# Substitutions in an antibody against an SH2 domain-containing protein

Target, a eutherian SH2 domain-containing protein (possibly one domain of it): QDGSLLGQPWYSGNCDRRAVESALLRLQKDGAYTVRHSSGPQGSQPLTLAVLLRGHVFNVPIRRLDGGRHYALGREGKNHEELFSSVAAMIQHYAKHPLPLVDRHSGGRQLTCLLFPTKP

Starting antibody Fv, with heavy (H:) and light (L:) chain residues numbered sequentially and target residues unprefixed: VH: QVQLVESGGGVVQPGRSLRLSCAASGFTFSDYHMHWVRQAPGKGLEWVAIIFFDGGSKYYADSVKGRFTISRDNSKNTLHLQMNSLRAEDTAIYYCARLFVIVGPGGFNLILDVWGQGTTVTVSS VL: QSVLTQPPSVSEAPRQRVTISCSGSSSNIGSNGVNWYQQFPGKAPKLLIYYNNKRPSGVSDRFSGSKSGTSASLAISGLQSEDEAYYYCAALDISLAELVFGGGTKLTVL

Predicted complex (target, then binder):
Amino acid sequence: QDGSLLGQPWYSGNCDRRAVESALLRLQKDGAYTVRHSSGPQGSQPLTLAVLLRGHVFNVPIRRLDGGRHYALGREGKNHEELFSSVAAMIQHYAKHPLPLVDRHSGGRQLTCLLFPTKP
Amino acid sequence: QVQLVESGGGVVQPGRSLRLSCAASGFTFSDYHMHWVRQAPGKGLEWVAIIFFDGGSKYYADSVKGRFTISRDNSKNTLHLQMNSLRAEDTAIYYCARLFVIVGPGGFNLILDVWGQGTTVTVSS
Amino acid sequence: QSVLTQPPSVSEAPRQRVTISCSGSSSNIGSNGVNWYQQFPGKAPKLLIYYNNKRPSGVSDRFSGSKSGTSASLAISGLQSEDEAYYYCAALDISLAELVFGGGTKLTVL
């Protein structure tokens, strides 16, 4: 539906959470990722970054910020959080810089990069 | 001036291990993701592994996953490939390459802009 | 093993134009940028074209790249004997989550 996202190799706007997670788990390639529509109450979190790493799918919200046309990755920001003018700019940044992923159950932290876009 | 030099190749029996190294000079090594690519005798190019600039993320081709480990030492400007459980089909010239990434409206472009001259690995009994 | 398909060889007379094709799919060439590498016998590959049609510094404008749909082409005009080499296309594949190469094309200048 968002015309600026169509055609991006990492955008899966027509796939729901379960379809995306199933496809990533079937692929079994660490670092494979896609961006899908968020499945819960939307508000300021219209999109979700889904990443497969070491057998687990991490679902990271992408927030749209009221102060302008900016995006931030992850839940509530901390001091010095990075802001992006677009989801594409965010993806480009993390193709070159480490992205920390935190396991919600263990609190463990892993690093990845967004080099392997996929479209289930 | 920008240079990558591979070493550590040789002749080994199947099932054995070998460790390749790649020495980088003429650029800020820690700014770049690095790649191993191989070429079997008389055959084309096959990517093997990629490692992020800080050593955090590592990715492997299916043909080597579980047997090969890529690593880097940014303090010594070196890239490594630990190759375990070698098979005859691993026989190839192994190149290290510097990776440059472009992300744009036409998608991703993973560019190998600097290559070493390669080191030869022969797996035979 | 070759996800991208290239002709095994092409040949053409000096000073003429030749094209080398690279056929892929929507999961690679159709979604991502294409590189071309030139490899002389016994030498390492060298980047020739990146992101479909861009030339790195030092590469002659006789080399050009293009992409249409799921296919890419490398064109070489004004052929010279020093253009004899193997040429490989490459792209990222979003179904395999891997960098894939074509099988290579040997160019002979007659």

All structures and binding changes here are computed predictions, not laboratory measurements.

## 1. H:His33→Phe and H:Asp54→Tyr

In CDR-H1, H:His33 hydrogen-bonds to the target's Ala95 backbone and rests against Leu115. In CDR-H2, H:Asp54 grazes Pro98 and Leu111. Our calculations indicate that the pair is roughly neutral toward complex formation, so the starting design remains the running best. H:Phe33 contacts Cys113 and Leu115 but cannot make the hydrogen bond, while H:Tyr54 covers Pro98 and hydrogen-bonds to the Leu111 and Thr112 backbones. Loss and gain may cancel.

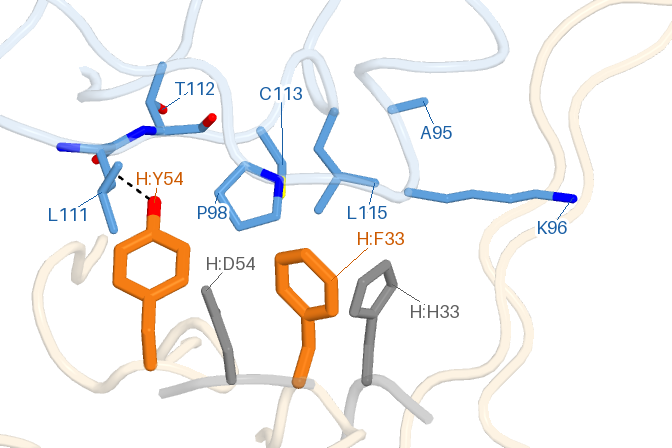
H:His33→Phe and H:Asp54→Tyr near Ala95, Pro98 and Leu115, with old side chains gray, new ones orange and target residues blue. Each close-up shows one of several predicted models, with close polar atoms joined by dashes; the text goes by what most predictions agree on, which may be fewer bonds.

## 2. H:Val101→Trp and L:Ile94→Arg

H:Val101 in CDR-H3 touches Leu115, while L:Ile94 in CDR-L3 meets Pro117 and forms a backbone hydrogen bond with Thr118. This mutant is predicted to fall far short of the running best and is dropped. It cannot be placed reliably on the target. Added bulk or charge could be responsible.

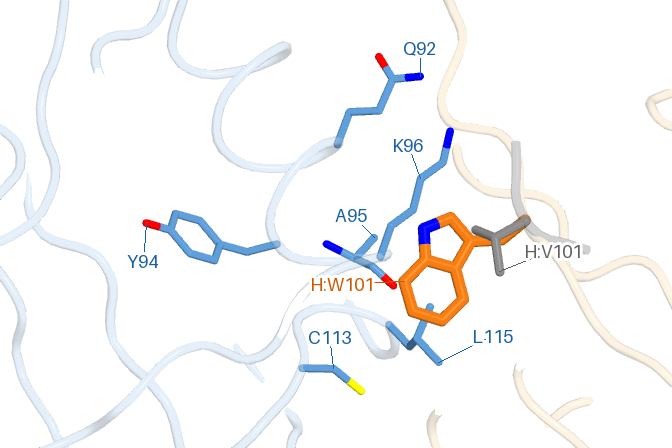
H:Val101→Trp overlaid on the earlier design's pose, near Ala95 and Leu115.

## 3. H:Phe52→Tyr

H:Phe52 in CDR-H2 lies against Cys113 and Leu115. Taken alone, the tyrosine mutant is predicted to bind less tightly than the running best and is discarded. Its binding position is uncertain, but this nonpolar spot may lack room or a partner for the added hydroxyl.

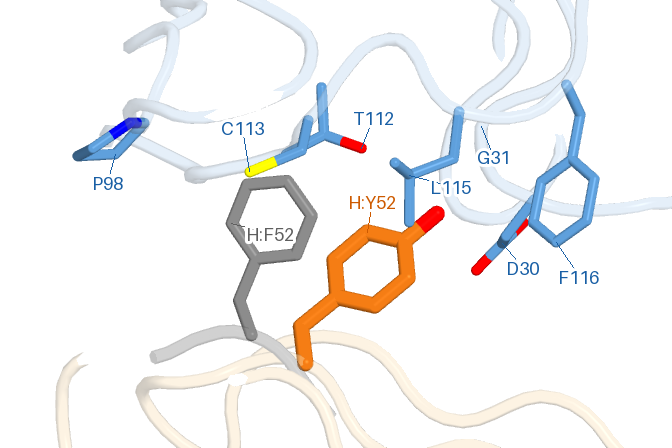
H:Phe52→Tyr near Cys113 and Leu115.

## 4. H:Phe52→Ile

Here the ring against Cys113 and Leu115 gives way to a smaller, branched side chain. Our calculations indicate that this favors complex formation, making the mutant the running best. H:Ile52 touches Pro98 and Cys113. Elsewhere, L:Ile94 reaches Pro9 and H:Val101 leaves Leu115. A compact hydrophobic residue probably lets the antibody settle more comfortably.

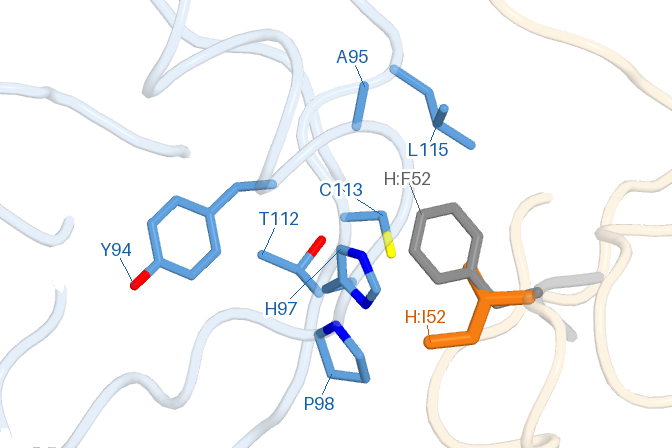
H:Phe52→Ile near Pro98, Cys113 and Leu115.

## 5. L:Ile94→Gln

L:Ile94 now touches Pro9, Pro117 and Thr118, keeping its backbone bond to Thr118. The binder with glutamine underperforms the running best in the prediction, so isoleucine stays. Of those contacts, L:Gln94 retains only Pro9. A flexible polar side chain probably suits the proline rings less well.

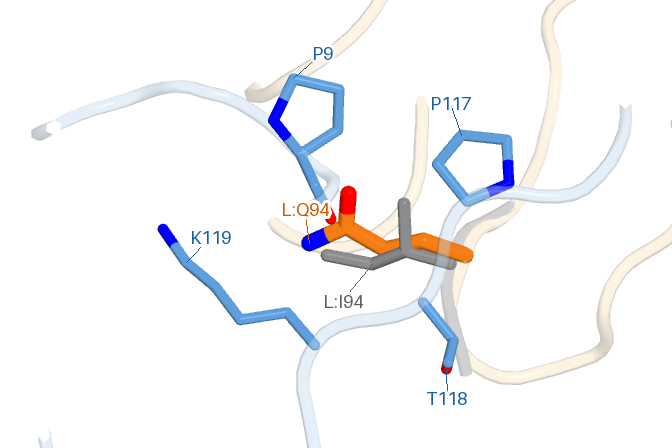
L:Ile94→Gln near Pro9, Pro117 and Thr118.

## 6. L:Ile94→Thr and L:Leu96→Pro

L:Ile94 spans Pro9, Pro117 and Thr118, whereas L:Leu96 only brushes Leu27 and Lys29. This mutant is expected to bind far less tightly than the running best and is set aside. No dependable pose emerges. Threonine offers less nonpolar surface and proline could distort CDR-L3, but their effects cannot be separated.

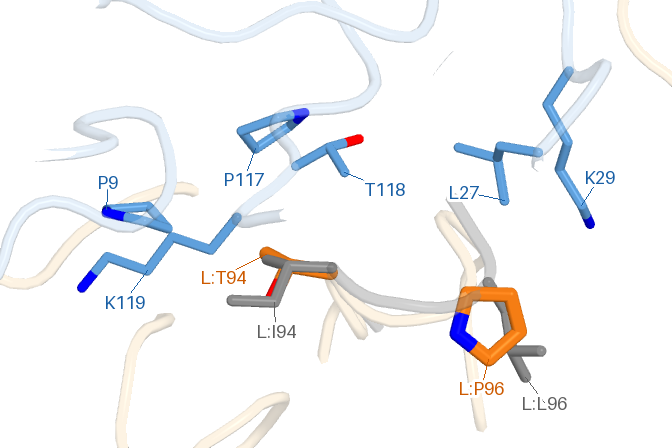
L:Ile94→Thr and L:Leu96→Pro near Pro9, Leu27, Lys29 and Pro117.

## 7. H:Ile102→Glu and L:Ala97→Val

H:Ile102 in CDR-H3 has no consistent target partner, and L:Ala97 in CDR-L3 touches Leu27 and Lys29. Calculations indicate that the pair favors complex formation, and it joins the running best. H:Glu102 merely skims Gln92, while L:Val97 extends to Ala32 and Phe116. H:Ser57 and H:Tyr59 lose hydrogen bonds to the target backbone. Fuller packing by valine is a plausible explanation, though neither substitution is tested alone.

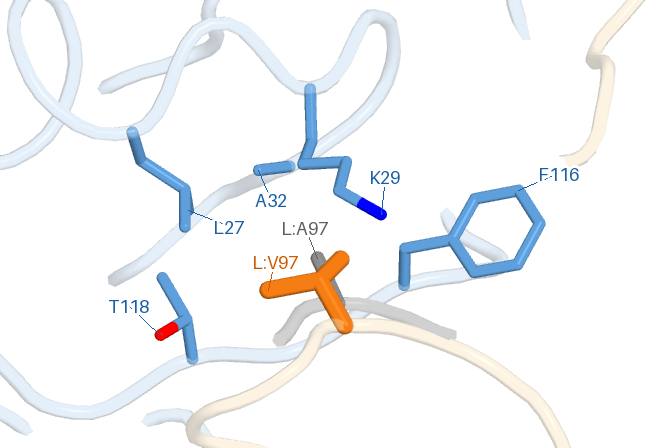
L:Ala97→Val near Leu27, Lys29, Ala32 and Phe116.

## 8. H:Ile52→Leu, H:Phe53→Tyr and H:Leu99→Arg

H:Ile52 contacts Thr112 and Cys113, H:Phe53 covers His97, Pro98 and Cys113, and H:Leu99 in CDR-H3 lightly meets Leu115. The binder with these substitutions is predicted to underperform the running best by a wide margin and is dropped. Its placement is unresolved. A charge beside Leu115 could be costly, as could reshaping CDR-H2.

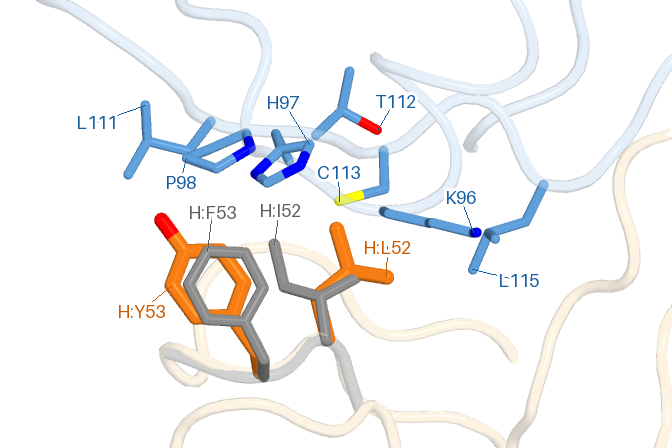
H:Ile52→Leu and H:Phe53→Tyr overlaid on the earlier design's pose, near His97, Pro98 and Cys113.

## 9. L:Leu92→Gly, L:Ser95→Thr and L:Val97→Ile

Within CDR-L3, L:Leu92 rests on Phe116 and Pro117, L:Ser95 grazes Leu27, and L:Val97 touches Leu27, Lys29, Ala32 and Phe116. Predicted binding is far weaker than for the running best, so none is kept. The modelled complex is too uncertain to interpret. Glycine removes a hydrophobic side chain and may loosen the loop, although the other substitutions could contribute.

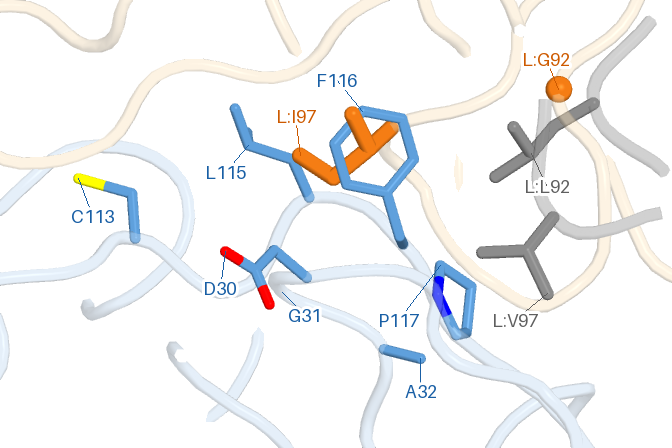
L:Leu92→Gly and L:Val97→Ile overlaid on the earlier design's pose, near Ala32, Phe116 and Pro117.

## 10. H:Asp54→Phe, H:Tyr59→Val and H:Leu110→Met

H:Asp54 skims Pro98 and Leu111. H:Tyr59 in CDR-H2 contacts Asp30, Gly31 and Phe116 and hydrogen-bonds to Thr112, while H:Leu110 in CDR-H3 just reaches Leu115 and Phe116. Our calculations indicate that the combination favors complex formation, and it becomes the running best.

H:Phe54 covers Pro98, Leu111 and Thr112, H:Val59 meets Lys29 and Phe116, and H:Met110 settles against Leu115 and Phe116. Hydrogen bonds appear from H:Gly56 to Arg54, H:Ser57 to Thr112 and H:Pro105 to Gln8, though H:Ser57 releases Leu111. Better hydrophobic coverage may explain the gain, with the credit unassigned.

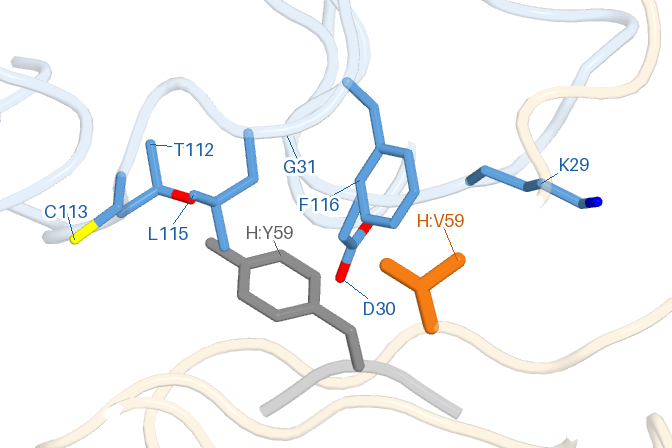
H:Tyr59→Val near Lys29, Asp30, Thr112 and Phe116.

## 11. H:Gly107→Tyr and H:Met110→Val

In CDR-H3, H:Gly107 brushes Gln8 and Pro9, and H:Met110 lies against Leu115 and Phe116. This binder is predicted to trail the running best and is discarded. Neither new residue holds a consistent contact, and the backbone hydrogen bonds from H:Val103 to Gln92 and H:Pro105 to Gln8 disappear. Valine may be too short, and replacing glycine may reshape the loop.

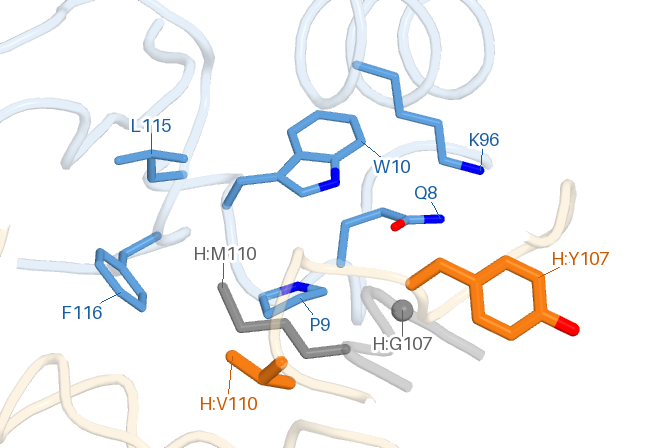
H:Gly107→Tyr and H:Met110→Val near Gln8, Pro9, Leu115 and Phe116.

## 12. H:Ile50→Val and H:Ser57→Thr

In CDR-H2, H:Ile50 touches Phe116 and H:Ser57 hydrogen-bonds to Thr112. This mutant is expected to bind more tightly than the running best and replaces it. Both interactions survive, while H:Thr57 gains contact with Asp30 and H:Leu99 closes onto Leu115. Trimming one methyl group and adding another may together refine the fit.

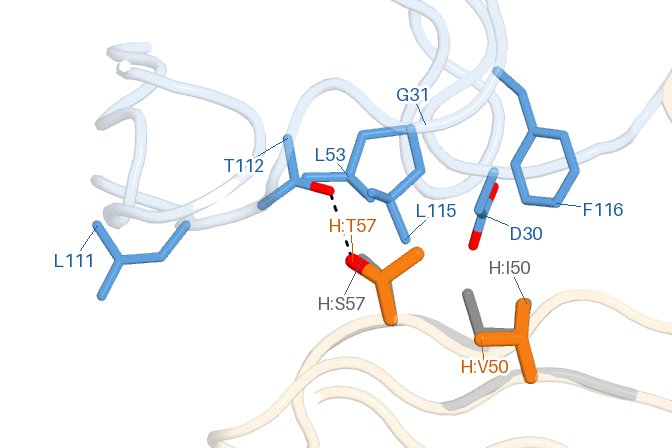
H:Ile50→Val and H:Ser57→Thr near Asp30, Thr112 and Phe116.

## 13. H:Gly56→Glu, H:Val103→Met and H:Phe108→Met

The H:Gly56 backbone hydrogen-bonds to Arg54. H:Val103 contacts Trp10 and the helical residues Ala88, Ile91 and Gln92, while H:Phe108 spans Ile91, Ala95, Leu114, Leu115 and Pro117. Calculations indicate that these substitutions disfavor complex formation, so they are dropped. H:Glu56 adds a salt bridge to Arg54, but H:Met103 loses Ala88 and the backbone bond to Gln92, and H:Met108 keeps only Leu115 and Pro117. The poorer CDR-H3 fit probably outweighs the charge pairing.

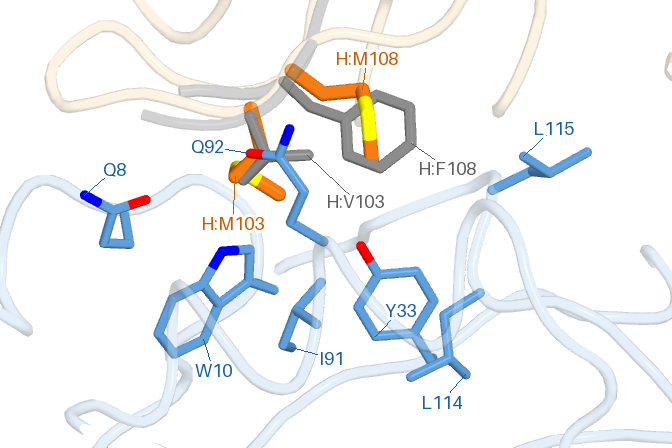
H:Val103→Met and H:Phe108→Met near Trp10, Ile91, Gln92 and Leu115.

## 14. H:Val59→Tyr and L:Ile94→Leu

H:Val59 touches Lys29 and Phe116, while L:Ile94 meets Pro9, Pro117 and Lys119. The binder with this pair is predicted to underperform the running best and is not kept. H:Tyr59 contacts Asp30, Gly31, Leu115 and Phe116 and hydrogen-bonds to the Cys113 backbone, while L:Leu94 retains both prolines. These local contacts do not explain the decline. H:Val103 loses Trp10 and Ala88, and H:Phe108 loses Ala95, suggesting a cost in CDR-H3.

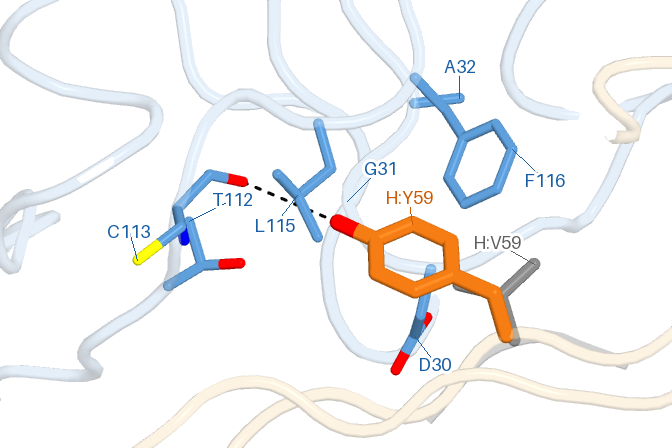
H:Val59→Tyr near Asp30, Gly31, Cys113 and Phe116.

## The resulting design

Mutant 12 is the overall best, with a confidently modelled interface and far better predicted binding than the start. It carries H:Ile50→Val, H:Phe52→Ile, H:Asp54→Phe, H:Ser57→Thr, H:Tyr59→Val, H:Ile102→Glu, H:Leu110→Met and L:Ala97→Val.

Final sequence: VH: QVQLVESGGGVVQPGRSLRLSCAASGFTFSDYHMHWVRQAPGKGLEWVAVIIFFGGTKVYADSVKGRFTISRDNSKNTLHLQMNSLRAEDTAIYYCARLFVEVGPGGFNMILDVWGQGTTVTVSS VL: QSVLTQPPSVSEAPRQRVTISCSGSSSNIGSNGVNWYQQFPGKAPKLLIYYNNKRPSGVSDRFSGSKSGTSASLAISGLQSEDEAYYYCAALDISLVELVFGGGTKLTVL

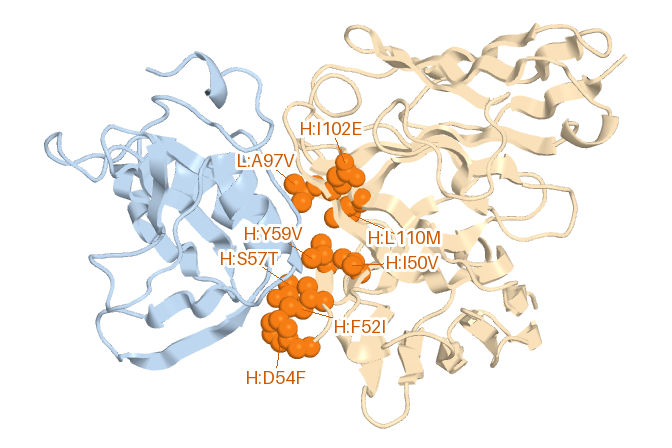
The final complex, with the target pale blue, the binder pale orange and substituted side chains as orange spheres.

## What this target wants

The predictions favor closely fitted hydrophobic coverage of the target's Leu111–Pro117 stretch. That means compact, branched residues at H:50, H:52, H:59 and L:97, aromatic rings at H:53 and H:54 over Pro98, and H:Met110 and L:Leu92 against Phe116. H:Val103 and H:Phe108 cover the helix around Ile91, while L:Ile94 bridges Pro9 and Pro117.

The favored design also holds polar anchors: H:His33 to Ala95, H:Thr57 to Thr112, and salt bridges from H:Asp62 and L:Glu98 to Lys29.

Single substitutions argue most directly against tyrosine at H:52 and glutamine at L:94. Combined mutants suggest also avoiding arginine at nonpolar contacts, glycine or proline substitutions in CDR-L3, and new polar contacts that come at the expense of CDR-H3 packing.